Engineer: The target is a VOC domain-containing protein: MEKLIHSILAVFPTPNIEETAKYYNEVMGFRMVKYLDVKEPHICLYRDRVEIILTKANSEKIYTNRELYGYGEDSYFITDNQEALQNEFISKGAKIVRPLHITDYNNLEFVLEDIDGRWIAFGMKQK

The starting nanobody, numbered sequentially like the target, is: QVQLVESGGGPVEAGGSLRLSCAASGRTDSIQYMAWFRQAPGKEREFLSVLFLEDDITSIADSVKGRFTMSRDPAKITVYLQMNGLKPEDTAVYYCAAYLSDASRRRSSFSALYDWGQGTQVTVSS

This is the structural model for those sequences.
Amino acid sequence: MEKLIHSILAVFPTPNIEETAKYYNEVMGFRMVKYLDVKEPHICLYRDRVEIILTKANSEKIYTNRELYGYGEDSYFITDNQEALQNEFISKGAKIVRPLHITDYNNLEFVLEDIDGRWIAFGMKQK
Amino acid sequence: QVQLVESGGGPVEAGGSLRLSCAASGRTDSIQYMAWFRQAPGKEREFLSVLFLEDDITSIADSVKGRFTMSRDPAKITVYLQMNGLKPEDTAVYYCAAYLSDASRRRSSFSALYDWGQGTQVTVSS
């Protein structure tokens, strides 16, 4: 059967798109493409097969899934190089809120908190 | 916010071992993790290892895995870096760093959120 959905990307609202983009570039190694001279300014972030679009939020505070619903991360990125990635992020000053561990569902993952307070997990199910 | 004092550096022959210490004082109850870095002349600071204080989970950079290990004294906030099989390329100033759970973020530099020690020199001779 022909595939009709090819990929997904995340849309992250932020109080300051340039400041958040700088964080993703310097700490998490995303490259950026800025679209600032348009009706809806935004910045696209790229690393490997991951794309994130940063958009201007109407609020100075980003409310997270844990704050609104009592649980959950705000995004989950799939990686099988979890320890190396955690060490890279730490070398750049990342806030690690849950260090690398095996979950009850047999995922090997860690969780960082980004500049806007989002909890982002990086992991994969262990075989 | 915290004061970090490294010790244990010095000259050592290739193939030898050293154990570095980093004693933390001040607001030590706010430390989330401690890390070791090093900086060789003319090079950028290189991450070596991290220890998370809540559960003693550690991680070691691939470049030194198998030779370096990180640990701590549970009675006080002192972390150690055990360095075995030292090579001339390990010659560097070794820094201890602490990440505090309540650190403010700043626009100019995200690595400025660490509290740093003053460093200890390790010199490995052939």
């Amino acid at each position: 059967m022909e595939k009709l959905i090819h990929s997904i990307l995340a849309v992250f609202p932020t109080p300051n798109i340039e400041e958040t983009a700088k964080y993703y570039n310097e700490v998490m190694g995303f490259r950026m493409v800025k679209y600032l001279d348009v009706k809806e300014p935004h910045i696209c972030l790229y690393r490997d097969r991951v794309e994130i679009i940063l958009t201007k939020a109407n609020s100075e505070k980003i409310y997270t899934n844990r704050e609104l619903y009592g649980y959950g991360e705000d995004s989950y990125f799939i990686t099988d190089n979890q320890e190396a990635l955690q060490n890279e992020f730490i070398s750049k000053g990342a806030k690690i809120v849950r260090p690398l561990h095996i979950t009850d569902y047999n995922n090997l993952e860690f969780v960082l908190e980004d500049i806007d307070g989002r909890w982002i997990a990086f992991g994969m199910k262990q075989k | 916010q915290v004061q970090l004092v490294e010790s244990g550096g010095g000259p050592v022959e290739a193939g030898g071992s050293l154990r570095l210490s980093c004693a933390a004082s001040g607001r030590t109850d706010s430390i989330q993790y401690m890390a070791w870095f090093r900086q060789a002349p003319g090079k950028e600071r290189e991450f070596l290892s991290v220890l998370f204080l809540e559960d003693d989970i550690t991680s070691i950079a691939d470049s030194v895995k198998g030779r370096f290990t990180m640990s701590r004294d549970p009675a006080k906030i002192t972390v150690y870096l055990q360095m075995n099989g030292l090579k001339p390329e390990d010659t560097a100033v070794y820094y201890c760093a602490a990440y505090l759970s309540d650190a403010s973020r700043r626009r100019s530099s995200f690595s400025a959120l660490y509290d740093w020690g003053q460093g200890t020199q390790v010199t490995v001779s052939s």

Analyst: Every structure and outcome here is computed by structure prediction, and no binding has been measured.

Engineer: What does p.Tyr33Met do in the binder's CDR1?

Analyst: It gives a predicted loss. Tyr33 rests against the target's Ile90 and hydrogen-bonds to the backbone of Ala94. Methionine has neither the ring nor the hydroxyl, and this design cannot be placed reliably on the target. The starting design stays as the template, the best so far.

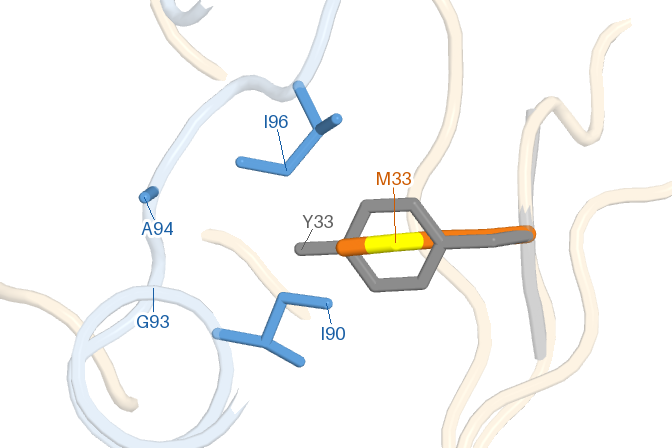
p.Tyr33Met laid onto the template's pose, with the old side chain gray, the new one orange, and target Ile90, Gly93, Ala94 and Ile96 blue. Here and below, any dashes link polar atoms that lie close in one sampled model; the text goes by what most predictions agree on, which may be fewer bonds.

Engineer: And p.Tyr33Phe?

Analyst: Also a predicted loss, with no dependable pose. Phenylalanine keeps the ring and omits only the hydroxyl, which suggests that the bond to the target's Ala94 backbone matters.

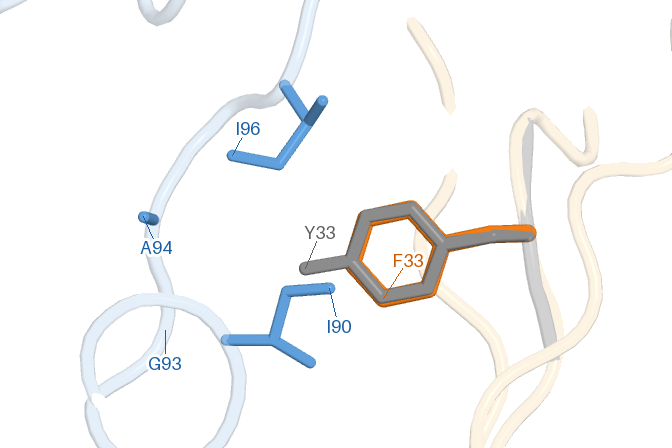
p.Tyr33Phe laid onto the template's pose, near target Ile90 and Ala94.

Engineer: How does p.Tyr33Asp fare?

Analyst: The prediction is a loss, and the pose is again uncertain. Aspartate is polar, but short, charged and ill suited to the target's nonpolar Ile90. The position seems to need tyrosine's ring and hydroxyl together, so Tyr33 stays.

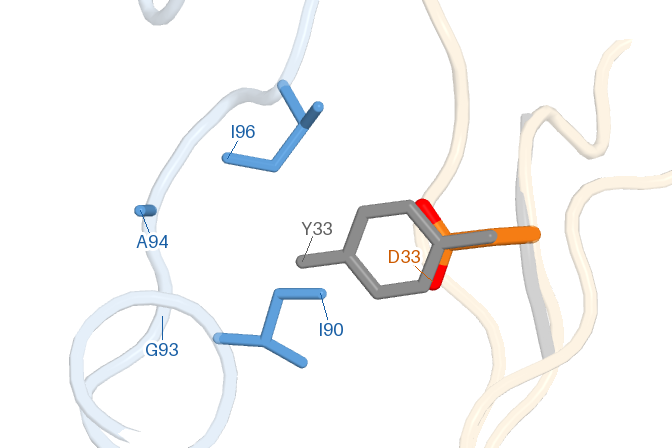
p.Tyr33Asp laid onto the template's pose, near target Ile90 and Ala94.

Engineer: What about p.Val50Ile in CDR2?

Analyst: That design shows a predicted loss. Val50 sits against the target's Ile90, and with isoleucine no convincing pose emerges. Both are hydrophobic, so the extra carbon may crowd the contact.

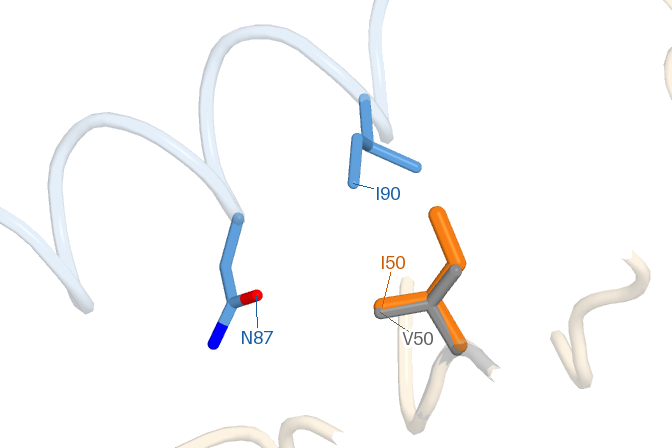
p.Val50Ile laid onto the template's pose, near target Asn87 and Ile90.

Engineer: Does p.Val50Leu behave differently?

Analyst: No, it too is a predicted loss without a reliable pose. Leucine branches differently from isoleucine but is equally large, so space beside the target's Ile90 is probably tight. The template keeps valine.

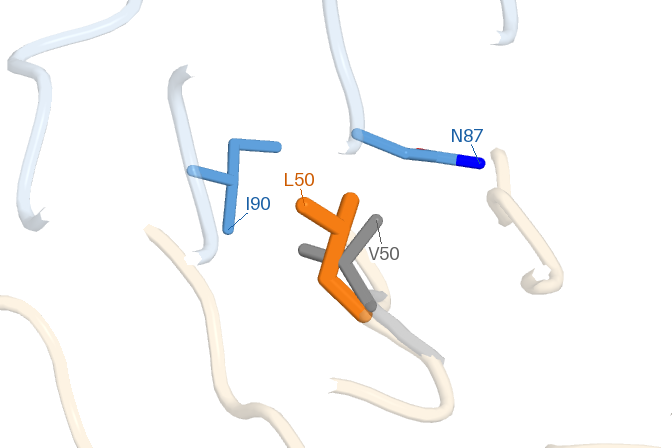
p.Val50Leu laid onto the template's pose, near target Asn87 and Ile90.

Engineer: What comes of p.Ile57Leu, also in CDR2?

Analyst: Essentially no predicted change. Leucine lies against the target's Pro99 just as isoleucine does, so this nonpolar contact appears to tolerate either shape. Ile57 remains.

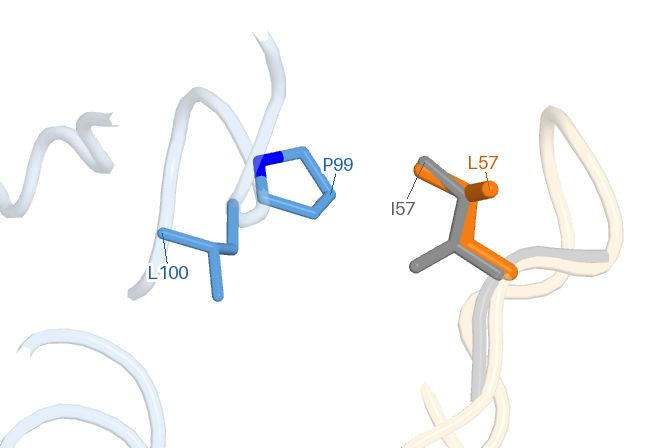
p.Ile57Leu beside target Pro99 and Leu100.

Engineer: How about p.Ser111Leu in CDR3?

Analyst: It brings a large predicted gain. Ser111 has no lasting contact with the target, whereas leucine reaches the target's Lys92. Lysine has a long hydrocarbon stem beneath its charge, which plausibly suits a hydrophobic neighbor. The backbone of binder Ser108 also gains a hydrogen bond to target Lys22. This design becomes the template.

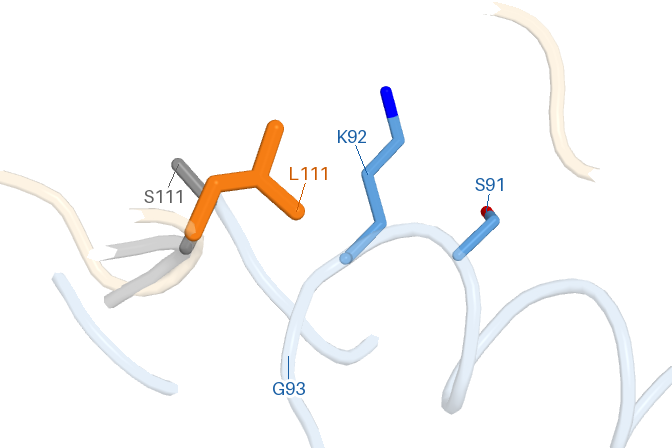
p.Ser111Leu beside target Ser91, Lys92 and Gly93.

Engineer: What happens with p.Phe110Tyr next door?

Analyst: A predicted loss. Phe110 nestles against the target's Lys22, Tyr23, Glu26, Val27 and Ile115, while tyrosine retains only Tyr23 and Val27. Its hydroxyl finds no hydrogen-bond partner on the target and may unseat the ring. Phenylalanine stays.

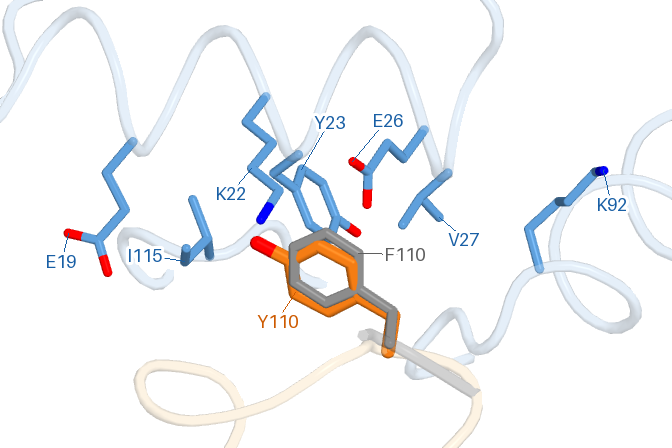
p.Phe110Tyr among target residues including Lys22, Tyr23, Glu26, Val27 and Ile115.

Engineer: And p.Phe52Ile, back in CDR2?

Analyst: The predicted loss is large. Phe52 spans the target's Gln86, Ile90, Ile96 and Pro99, and with isoleucine the pose becomes uncertain. A smaller, branched side chain probably cannot cover this mostly nonpolar patch as a flat ring does, so the template keeps Phe52.

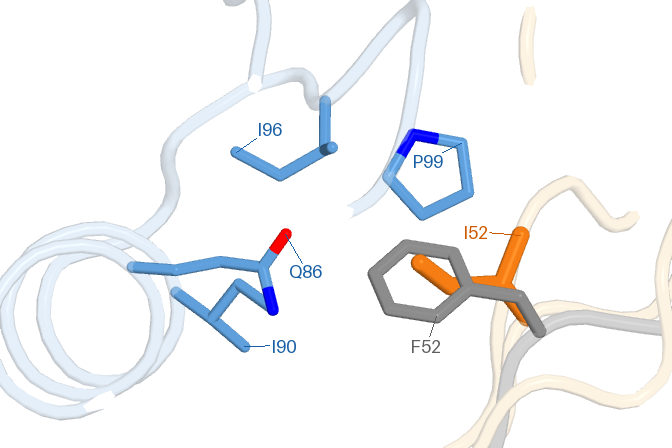
p.Phe52Ile near target Gln86, Ile90, Ile96 and Pro99.

Engineer: What does p.Arg107Thr do in CDR3?

Analyst: It yields a predicted gain and joins Leu111 in the template. Neither arginine nor threonine touches the target consistently, so the contacts do not explain it. Less positive charge near a lysine-bearing surface might help, but that is conjecture.

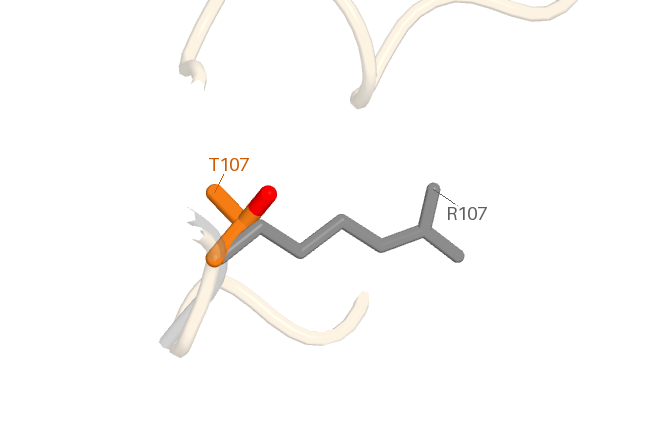
p.Arg107Thr, with no target residue close enough to draw.

Engineer: How does p.Tyr99Met in the same loop compare?

Analyst: There is a predicted gain, and this design becomes the template. Tyr99 lies against the target's Ala94 and Lys95, while methionine keeps only Lys95. Binder Gln32 gains a hydrogen bond to the target's Val97 backbone, and Tyr33 now both touches Ile96 and bonds to its backbone. In exchange, Tyr33 and Phe52 leave target Ile90, and Ile57 leaves Pro99. The slimmer, flexible methionine may let CDR1 settle against the target's loop.

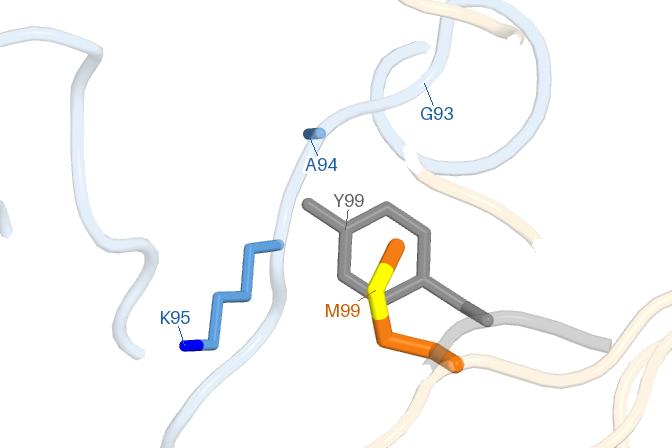
p.Tyr99Met beside target Gly93, Ala94 and Lys95.

Engineer: What about p.Leu113Pro, later in CDR3?

Analyst: A large loss is predicted, so it is set aside. Leu113 only grazes the target's Gly93 and Lys95, and proline makes no steady contact. The backbone of binder Ala103 also loses its hydrogen bond to Lys95. Proline restricts the backbone and lacks an amide hydrogen, so it may distort CDR3.

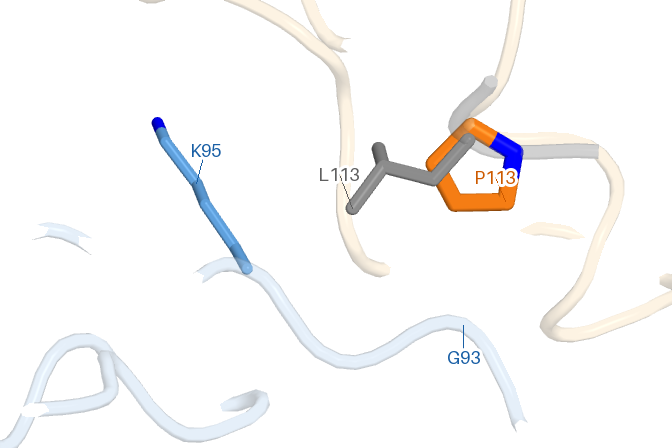
p.Leu113Pro near target Gly93 and Lys95.

Engineer: What does p.Phe110Tyr do on the present template?

Analyst: This time the prediction is roughly unchanged. Phe110 now touches the target's Lys22, Tyr23, Glu26 and Val27. Tyrosine gives up Lys22 but hydrogen-bonds to the Tyr23 backbone, which may compensate. The same substitution can evidently fare differently as the template changes. Phe110 is retained.

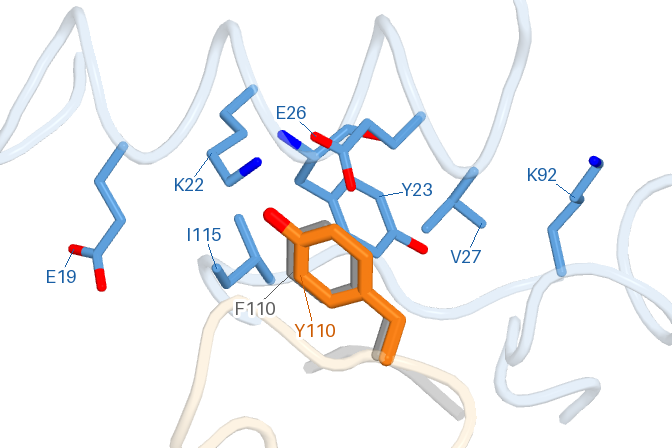
p.Phe110Tyr among target residues including Lys22, Tyr23, Glu26 and Val27.

Engineer: And p.Arg106Lys in CDR3?

Analyst: It makes no real predicted difference. The positive charge is preserved, and neither side chain holds a contact with the target. Arg106 stays.

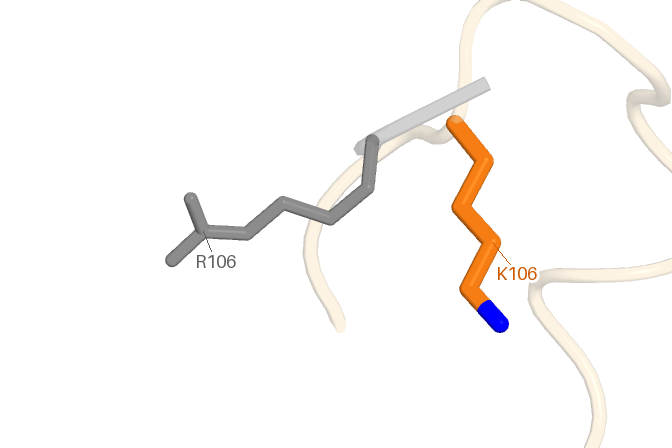
p.Arg106Lys, with no target residue close enough to draw.

Engineer: How does p.Leu113Ile fare?

Analyst: It causes a large predicted loss and is not kept. Leucine's light touch on the target's Gly93 and Lys95 disappears, and the pose shifts. Binder Gln32 loses its hydrogen bond to the Val97 backbone, and Tyr33 loses those to Ala94 and Ile96. New contacts apparently do not compensate: the binder's Ile60 backbone bonds to target Asn87, its Lys65 forms a salt bridge with Glu83, and its Phe110 meets Ile115. Isoleucine branches close to the backbone and may, like proline, constrain CDR3.

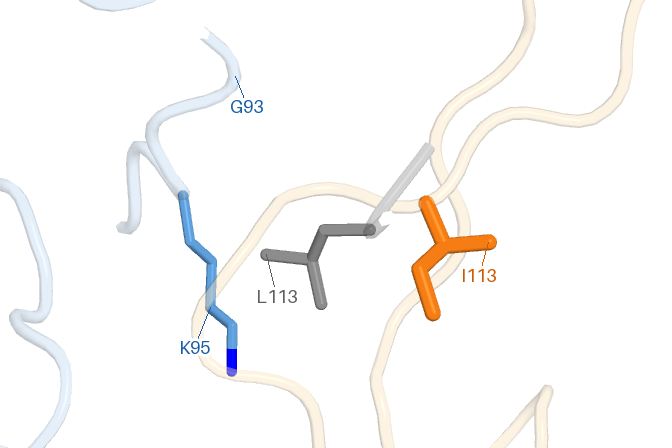
p.Leu113Ile near target Gly93 and Lys95.

Engineer: What comes of p.Ser101Arg in CDR3?

Analyst: The predicted result is about level. This position hydrogen-bonds to the target's Lys95 through its own backbone, which arginine does equally well. Binder Gln32 adds a contact with target Val97, to no evident benefit, and Ser101 remains.

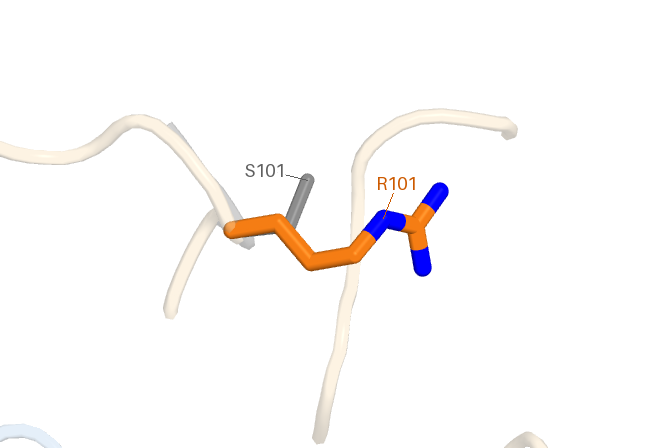
p.Ser101Arg, with no target residue close enough to draw.

Engineer: And p.Leu113Asn?

Analyst: No appreciable change is predicted, so leucine stays. Asparagine replaces leucine's glancing contacts with a hydrogen bond to the target's Gly93 backbone, while the bonds from binder Gln32 to Val97 and binder Ala103 to Lys95 are lost. That last bond also goes with proline, so it is unlikely to explain proline's result alone. Asparagine and leucine both branch farther out than isoleucine, suggesting that shape matters more here than hydrophobicity.

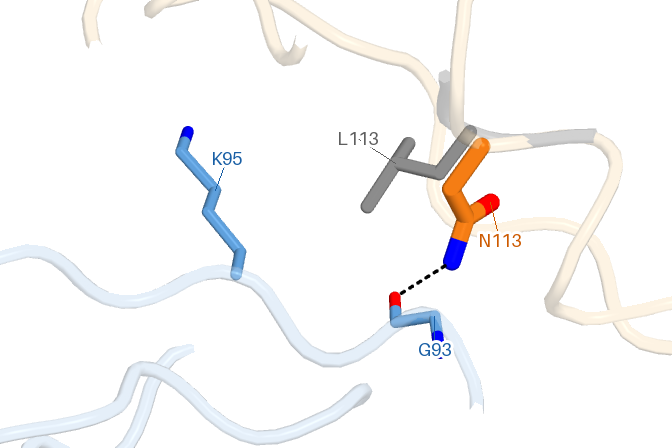
p.Leu113Asn near target Gly93 and Lys95.

Engineer: What does p.Ser108Glu do in CDR3?

Analyst: It is neutral in the predictions and is not carried forward. The Ser108 backbone hydrogen-bonds to the target's Lys22, whereas glutamate only brushes that lysine. Despite the opposite charges, no salt bridge appears.

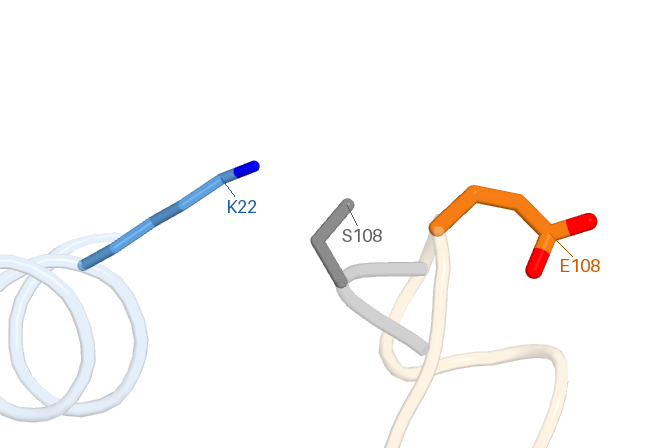
p.Ser108Glu beside target Lys22.

Engineer: Which design is best overall?

Analyst: The one carrying p.Tyr99Met/p.Arg107Thr/p.Ser111Leu, which shows a large predicted gain over the start and a confidently modelled interface.

Its sequence is: QVQLVESGGGPVEAGGSLRLSCAASGRTDSIQYMAWFRQAPGKEREFLSVLFLEDDITSIADSVKGRFTMSRDPAKITVYLQMNGLKPEDTAVYYCAAMLSDASRRTSSFLALYDWGQGTQVTVSS

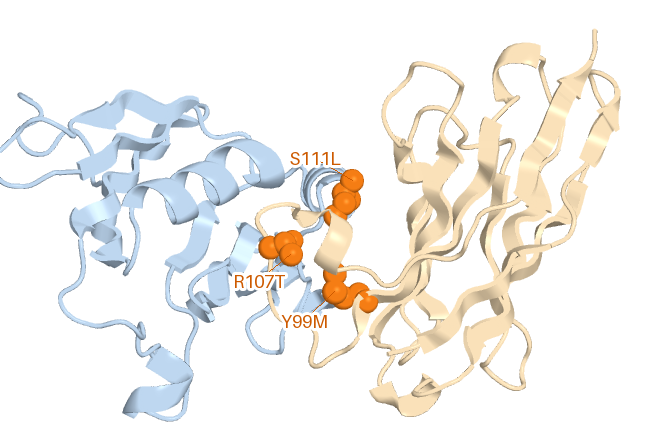
The final complex, with the target pale blue, the binder pale orange and the substituted side chains as orange spheres.

Engineer: What does this target want from a binder?

Analyst: The predictions favor nonpolar cover for its helices and hydrogen bonds to its loop backbone from Ala94 to Val97. Binder Gln32 and Tyr33 supply those bonds, and position 33 seems to need both ring and hydroxyl. Small Val50 suits target Ile90, and aromatic Phe52 covers Gln86, Ile96 and Pro99. Binder Phe37, Phe47, Ser59 and Tyr114 complete the contacts from target Glu83 to Gly93, though they are untested by substitution.

In CDR3, the predictions favor flexible Met99 against target Lys95, hydrophobic Leu111 against Lys92, and an aromatic ring at 110 against Tyr23 and Val27, with phenylalanine the safer choice. The binder's backbone at 101, 103 and 108 bonds to target Lys95 and Lys22, and Thr107 is favored for reasons the contacts leave open. The predictions argue against replacing Tyr33, enlarging Val50, trading the Phe52 ring for isoleucine, or putting proline or isoleucine at binder position 113.